Side-chain changes in a nanobody designed against Cronobacter outer membrane protein X

The surface this nanobody covers on Cronobacter outer membrane protein X is made mostly of loops, with a few strand residues among them. It is largely polar, mixing acidic and basic side chains with small hydrogen-bonding ones.

Target sequence: MKMNILKAFIGLSVLSSAYAFSANTISLNFAQGAIPGADHIRGGNIQLMHDIDSIGVAGAFTWIEKTKSDNYGKIKYASASLGPTFKLSDAITSYGQAGIACGSKFKGSQTEQTYGPSLSAGINVRANSYLSFNAGYEAGWIEHKQINILYTGFGFSF

Starting nanobody sequence: EVQLVESGGGLVQPGGSLRLSCAASGFKFSVYTMSWVRQAPGKGLEWIGRIRSDGETYYNPSLESLVTISRDNSKNTLYLQMNSLRAEDTATYYCARDNGGHGYYYNLYGFDVWGQGTTVTVSS

The predicted pose of the binder on its target:
Amino acid sequence: MKMNILKAFIGLSVLSSAYAFSANTISLNFAQGAIPGADHIRGGNIQLMHDIDSIGVAGAFTWIEKTKSDNYGKIKYASASLGPTFKLSDAITSYGQAGIACGSKFKGSQTEQTYGPSLSAGINVRANSYLSFNAGYEAGWIEHKQINILYTGFGFSF
Amino acid sequence: EVQLVESGGGLVQPGGSLRLSCAASGFKFSVYTMSWVRQAPGKGLEWIGRIRSDGETYYNPSLESLVTISRDNSKNTLYLQMNSLRAEDTATYYCARDNGGHGYYYNLYGFDVWGQGTTVTVSS
């Protein structure tokens, strides 16, 4: 019993018994990456974290597309990942995630799709009860190449 | 199960001092901000102050000279020391796990775990 029923007696305005409100954080991140040879790829990342206690769970989707590259042509990348979070202090939560990445290359009228693993790790630093800064790093392996992605952004806790 | 249990309330004379304790269980106390909140009879909730995981404290400015919040992470215990108590300090005192603000800003809606409260009565 997480919230005493007597606290509802305090002014009849008690809707604060919901433990899930502050347990979730959604982060919207800008993602950028590099392939060896200095090409830049750009996109976004959305992450949801759910705190259970000092350990929780995170899930994320990353997408990168429409970066011109003379070495690799047009590249599209997406991933989905899941993993634990670890609360290090009242302001700092770290996470590690693993998942599946999909790469697509455009060549004429054909699209080549390949799949591989992804791994990511990062931190979320709270500025207050509902706003945070997020920074993470993801590696995806597509064919014989490692794609490295940095994502940074802001989280909202509810 | 996540639990907060306050203790140390009771009857005290005006001008006296009292130390309240809050025992935490079922969660990793050392990585959470904690707050004290009180409610006088017939009144709304009044935030007393908070203590961060590293021991940094922030107090309601109207109470800052009267209270001291401390924590012992090895014992999973939060403390509230109150001095020079007056009749208007009669209230039920609650500890709470605090996700409702930072610094001097607070939002009681964001406090996600509450204790049952301990009653302090200041009377001559």

Every structure here, and every gain, loss or tie, is computed rather than measured. Numbering is sequential along each chain and follows no antibody scheme.

At the start, the binder's CDR1 lays Lys28 against target Ser54 and Val31 along target Lys87, Leu88 and Ser89, while its Tyr32 hydrogen-bonds to target Asp53. Binder Thr33, with Arg52 and Ser53 of CDR2, surrounds target Asp90. In CDR3, Asn99, His102 and Tyr109 meet target Arg126, Asn128 and Phe21, respectively. Each round changes the best design so far, which I call the parent.

1. Following the change of Thr33 to Ala in CDR1, predicted binding to the target is enhanced. The threonine hydrogen-bonds to target Asp90 and rests against it, whereas alanine keeps only the packing. The pose shifts, and the backbone of binder Ser53 also loses its hydrogen bond to Asp90. A smaller side chain may let the loops settle more comfortably around the aspartate, but the contacts alone do not explain the gain. Ala33 is carried forward.

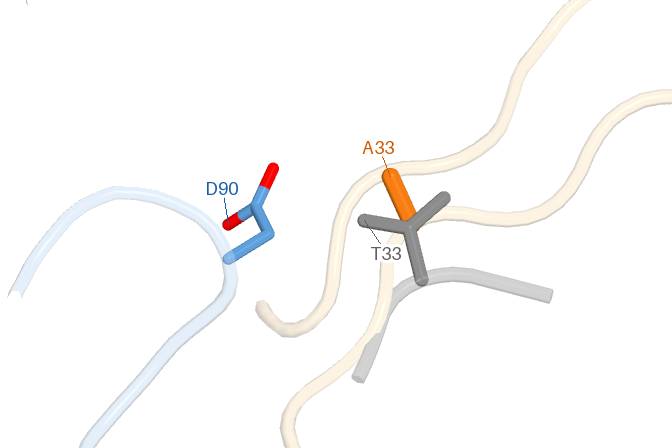
Thr33 to Ala beside target Asp90, with the old side chain in gray, the new one in orange and the target residue in blue. Only one of the repeated predictions is pictured each time, with dashes for its possible hydrogen bonds; a bond that most other predictions lack is treated as absent in the text.

2. The way I see it, changing Arg52 to Asn in CDR2 and Asn99 to Ser in CDR3 is a loss for predicted binding. Asn52 still lies against target Asp90 but, being neutral, cannot keep the arginine's salt bridge. Position 99 gives up a backbone hydrogen bond to target Arg126 and now only grazes that residue and Ser22. Binder Ser53 regains its backbone bond to Asp90, which does not make up the difference. I suspect the missing charge pair, though either change could be responsible.

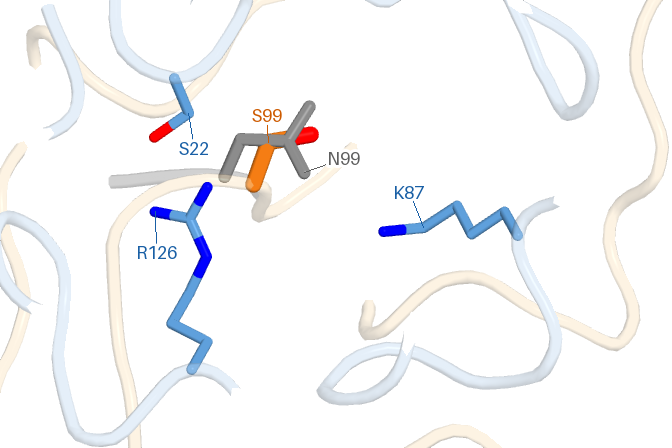
Asn99 to Ser, with target Ser22, Lys87 and Arg126.

3. Our model suggests that changing Asn107 to Tyr and Phe111 to Tyr, both in CDR3, hinders recognition of the target. In the parent, Asn107 hydrogen-bonds to target Tyr130. The bulkier tyrosine loses that bond and, in a shifted pose, merely brushes target Leu12. Position 111 has no lasting contact with either ring, so the lost bond seems the likelier cause, although an effect on the loop's shape is also possible.

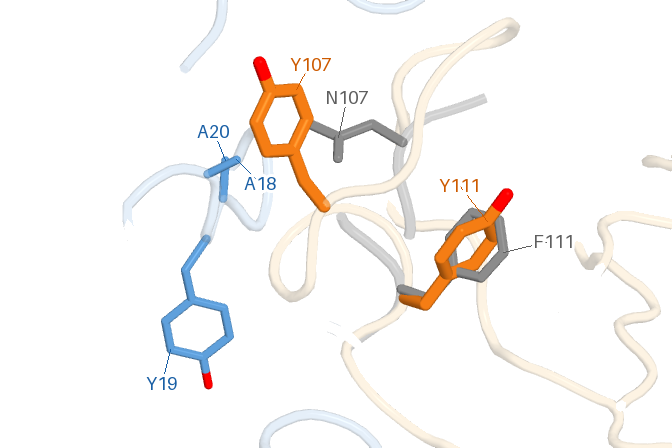
Asn107 to Tyr and Phe111 to Tyr, with target Ala18, Tyr19 and Ala20 and the old binder laid onto the new pose.

4. With Val31 to Lys in CDR1, predicted binding to the target is severely impaired. The valine fits against target Lys87, Leu88 and Ser89, and its backbone pairs with that of Asp90. The lysine variant cannot be placed reliably on the target, so there are no new contacts to read. My inference is that a long, positive side chain suits this spot poorly, since it replaces compact nonpolar packing and brings a like charge close to Lys87.

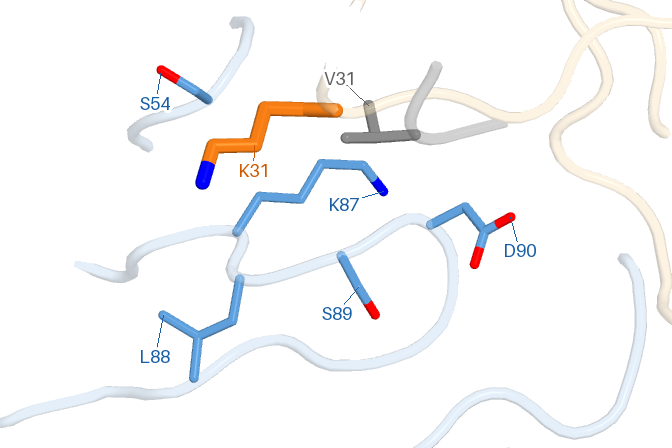
Val31 to Lys, with target Ser54, Lys87, Leu88, Ser89 and Asp90.

5. After Val31 to Lys and Asn99 to Lys together, the binder is predicted to hold the target far more loosely than the parent does. The changes remove the valine that sits along target Lys87 to Ser89 and put a positive charge where the binder's backbone bonds to target Arg126. No dependable arrangement of the complex emerges. Because Lys31 alone gives a large loss, this tells us little about Lys99 except that it offers no rescue.

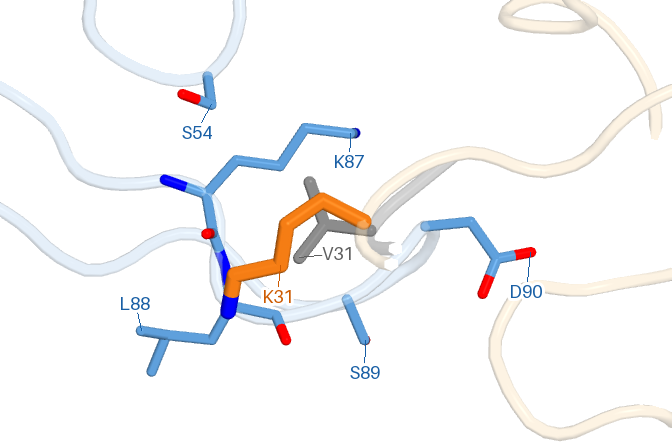
Val31 to Lys, with target Ser54 and Lys87 through Asp90 and the variant laid onto the parent's pose.

6. Following Gly101 to Leu in CDR3, predicted binding is essentially unaltered. The glycine only skims target Ser129, while the leucine lies against target Asp90, Ala91, Arg126, Ala127 and Asn128. The pose moves, and binder Ser53 recovers its backbone bond to Asp90. The added contact brings no clear benefit, perhaps because covering polar groups with a hydrocarbon costs about what the packing earns. The parent keeps Gly101.

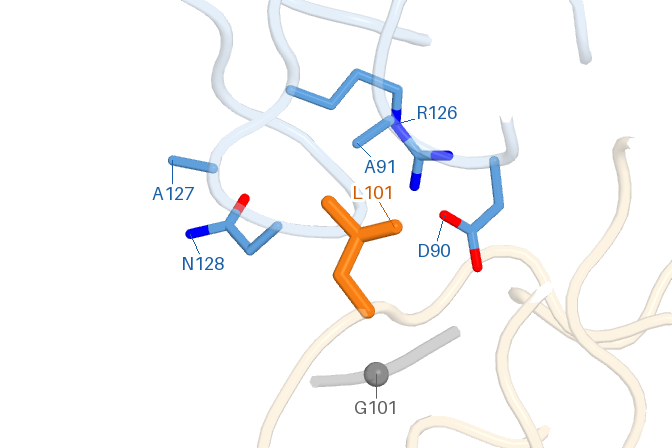
Gly101 to Leu, with target Asp90, Ala91 and Arg126 through Asn128 and the old binder laid onto the new pose.

7. As I read it, changing Tyr32 to His and Ala33 to Asn in CDR1 is a large loss for predicted binding. In the parent, Tyr32 hydrogen-bonds to the side chain of target Asp53 and the backbone of Asp53 and Ser54, and it leans on Lys87. Binder Ala33 sits against target Asp90. The variant finds no convincing position on the target. Histidine probably lacks the reach of the tyrosine hydroxyl, and asparagine may crowd Asp90, but I cannot separate the effects.

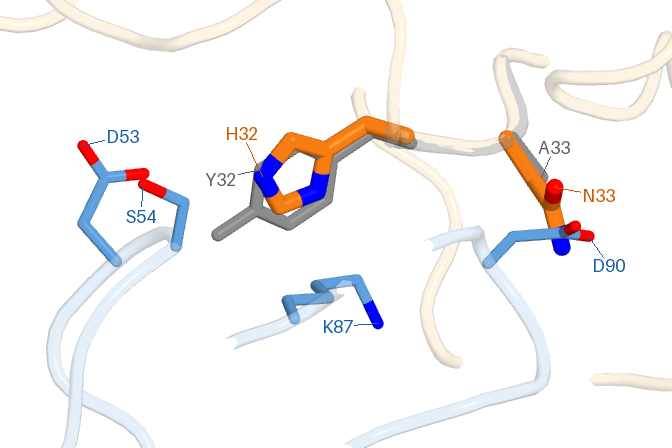
Tyr32 to His and Ala33 to Asn, laid onto the parent's pose, with target Asp53, Ser54, Lys87 and Asp90.

8. The model suggests that Tyr32 to Thr in CDR1, with Gly100 to Asp in CDR3, hinders recognition of the target. The short threonine loses the tyrosine's hold on target Asp53, Ser54 and Lys87 and makes only glancing contact with Asp90. Asp100 gains a hydrogen bond to the backbone of target Ser129, which the glycine hardly reaches, but the pose shifts and binder Asn107 loses its bond to target Tyr130. The new bond apparently cannot repay these losses.

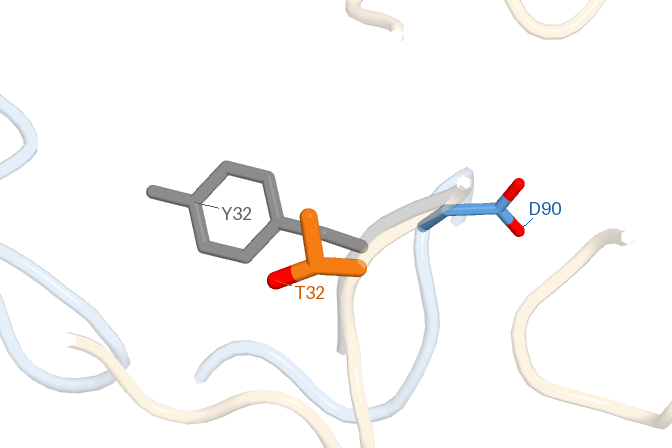
Tyr32 to Thr, with target Asp90 and the old binder laid onto the new pose.

9. Under Tyr32 to Leu in CDR1 and Leu108 to Asp in CDR3, computed binding is badly impaired. Leucine at 32 offers nonpolar bulk but no hydroxyl for target Asp53 and Ser54, and the variant's placement is too uncertain to interpret. The parent's Leu108 has no persistent contact with the target. That points toward the loss of the tyrosine, although a new charge at 108 could disturb CDR3.

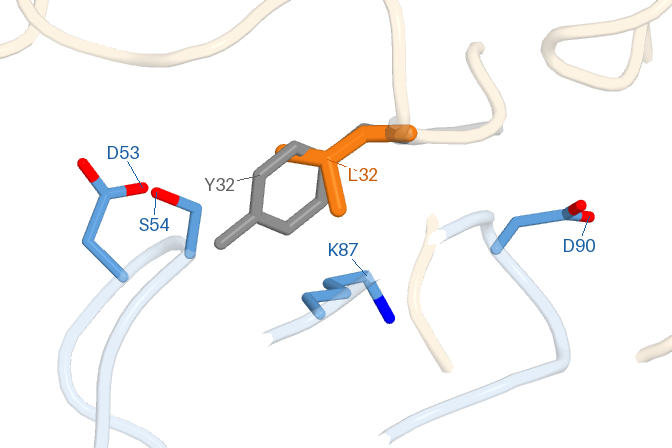
Tyr32 to Leu, laid onto the parent's pose, with target Asp53, Ser54, Lys87 and Asp90.

10. After His102 to Lys and Gly103 to Tyr in CDR3, the binder is predicted to hold the target more tightly than the parent does. Beforehand, His102 rests on target Asn128 and Gly103 makes no regular contact. In the shifted pose, Lys102 hydrogen-bonds backbone to backbone with target Arg126, and Tyr103 does the same with Ala127 while packing against it. Binder Ser53 also regains its backbone bond to target Asp90. Since the new CDR3 bonds use main-chain atoms, the side chains may act by favoring a strand-like path beside the target. Neither change can be credited alone, and both are carried forward.

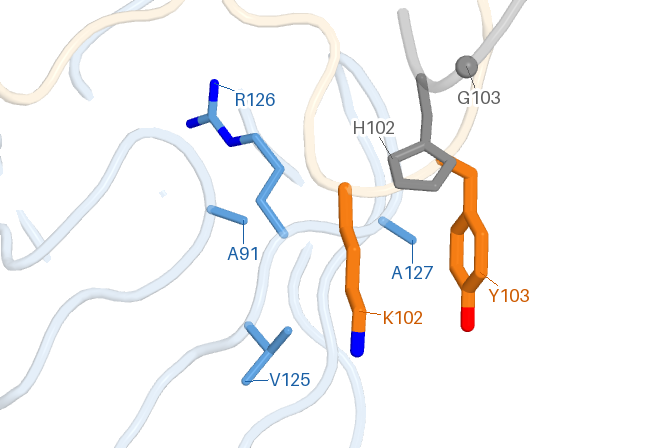
His102 to Lys and Gly103 to Tyr, with target Ala91, Val125, Arg126 and Ala127 and the old binder laid onto the new pose.

11. Following Asn99 to Trp in CDR3, modelled binding is about unchanged. In this parent, Asn99 makes only faint contact with target Arg126, Asn128 and Ser129. The pose adjusts, and the indole spreads across target Ser22, Ala23, Asp51, Arg126 and Ser129. As with Leu101, a large hydrophobic group seems to be tolerated on this polar surface without earning anything. Asn99 stays.

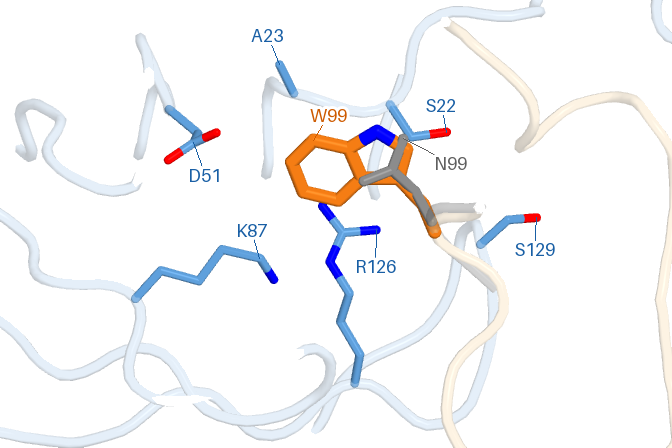
Asn99 to Trp, with target Ser22, Ala23, Asp51, Lys87, Arg126 and Ser129 and the old binder laid onto the new pose.

12. To my eye, Tyr32 to Lys in CDR1 with Tyr103 to Phe in CDR3 is a heavy loss for predicted binding. The parent's Tyr32 bonds to target Asp53 and lies against Lys87, and the variant has no trustworthy docking geometry. Phenylalanine should be able to keep the backbone bond and packing of Tyr103 with target Ala127. I therefore suspect Lys32, which might pair with Asp53 but lacks the ring and brings positive charge toward Lys87.

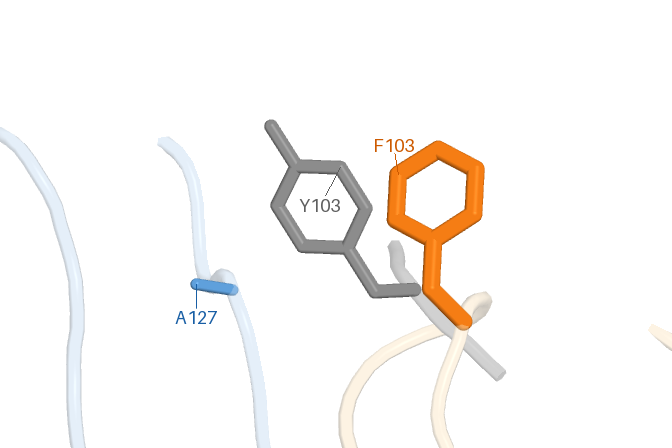
Tyr103 to Phe, laid onto the parent's pose, with target Ala127.

13. Our model suggests that Tyr32 to Asp in CDR1, with Tyr105 to Ile in CDR3, greatly hinders recognition of the target. Aspartate puts a negative charge where the tyrosine bonds to target Asp53, and it leaves no ring for Lys87. Binder Tyr105 only brushes target Asn128, Ser129 and Tyr130, so it seems to have less to lose. With no well-defined complex for the variant, this remains an inference from the parent.

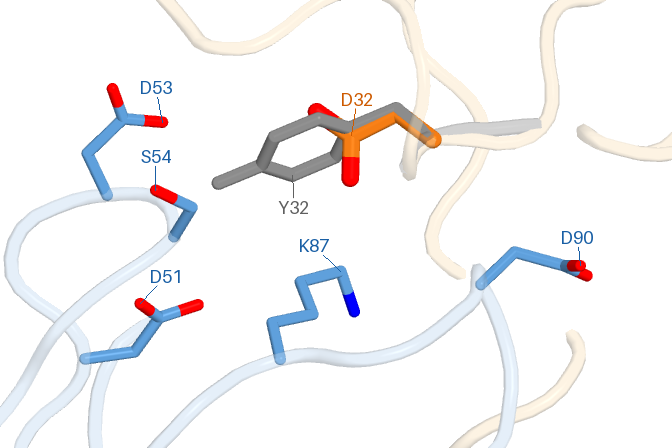
Tyr32 to Asp, laid onto the parent's pose, with target Asp51, Asp53, Ser54, Lys87 and Asp90.

14. With Tyr32 to Lys in CDR1 and Tyr109 to Thr in CDR3, predicted binding is sharply impaired. Both tyrosines are engaged in the parent: Tyr32 with target Asp53 and Lys87, and Tyr109 through packing against target Tyr130 and a hydrogen bond to the backbone of Ser157. Threonine is probably too short to do both jobs. The model cannot settle on a placement, and the share due to each change is unknown.

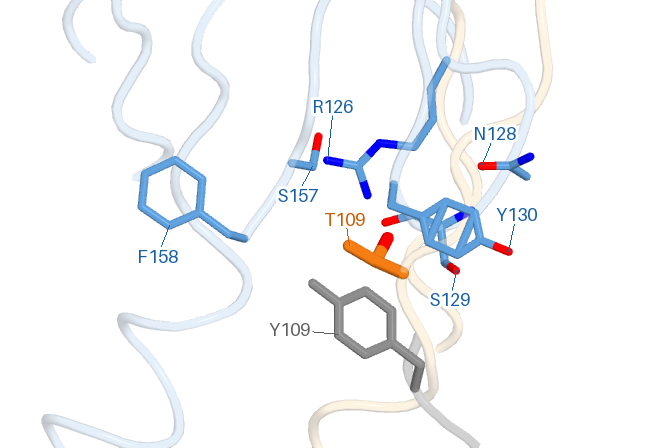
Tyr109 to Thr, laid onto the parent's pose, with target Arg126, Asn128 through Tyr130, Ser157 and Phe158.

15. After Tyr105 to Val and Leu108 to Thr in CDR3, the binder is expected to grip the target more tightly than the parent does. Where Tyr105 skims target Asn128, Ser129 and Tyr130, the valine skims only Asn128. Thr108 lightly meets Phe9 in a target helix, whereas the leucine has no stable contact. Such marginal contacts do not explain the gain, though smaller, β-branched side chains might suit the loop's bound shape. Both changes are kept.

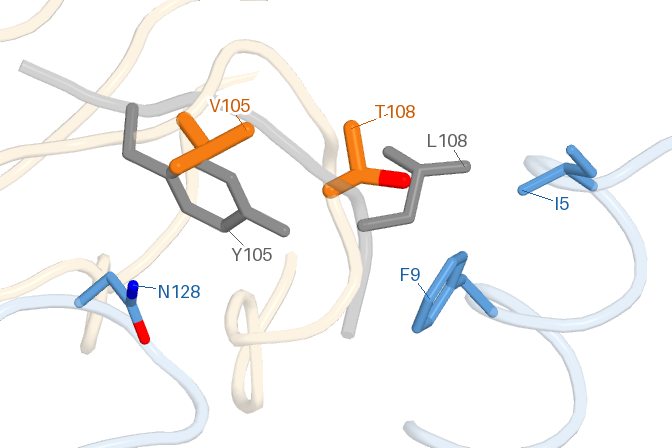
Tyr105 to Val and Leu108 to Thr, with target Ile5, Phe9 and Asn128 and the old binder laid onto the new pose.

The best design overall is that of round 15, which combines Thr33 to Ala, His102 to Lys, Gly103 to Tyr, Tyr105 to Val and Leu108 to Thr. Its predicted binding is far better than that of the start, and its interface is modelled with confidence.

Final nanobody sequence: EVQLVESGGGLVQPGGSLRLSCAASGFKFSVYAMSWVRQAPGKGLEWIGRIRSDGETYYNPSLESLVTISRDNSKNTLYLQMNSLRAEDTATYYCARDNGGKYYVYNTYGFDVWGQGTTVTVSS

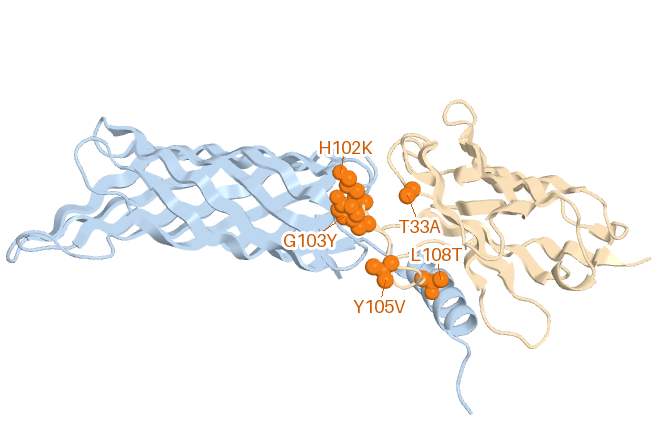
The whole final complex, with the target in pale blue, the binder in pale orange and the side chains that differ from the start as orange spheres.

The predictions favor a binder that holds target Asp53 and the stretch from Lys87 to Asp90 through CDR1 and CDR2. That means a compact nonpolar valine at binder position 31 and a tyrosine at 32, with its hydroxyl on Asp53 and its ring against Lys87. Every variant lacking that tyrosine fares worse, although each also carries another change. Around target Asp90, the favored binder residues are a small Ala33, a positive Arg52 for the salt bridge and a hydrogen-bonding Ser53.

In CDR3, the predictions favor backbone pairing with target Arg126 and Ala127, as seen with Lys102 and Tyr103 together. The best design also keeps the ring of Tyr109 against target Ser129 and Tyr130, and benefits from the smaller pair Val105 and Thr108. The models argue against lysine at 31, against replacing Tyr32 and, less firmly, against giving up Arg52 or Asn107. Extra hydrophobic bulk at 99 or 101 touches more of the target but brings no predicted gain.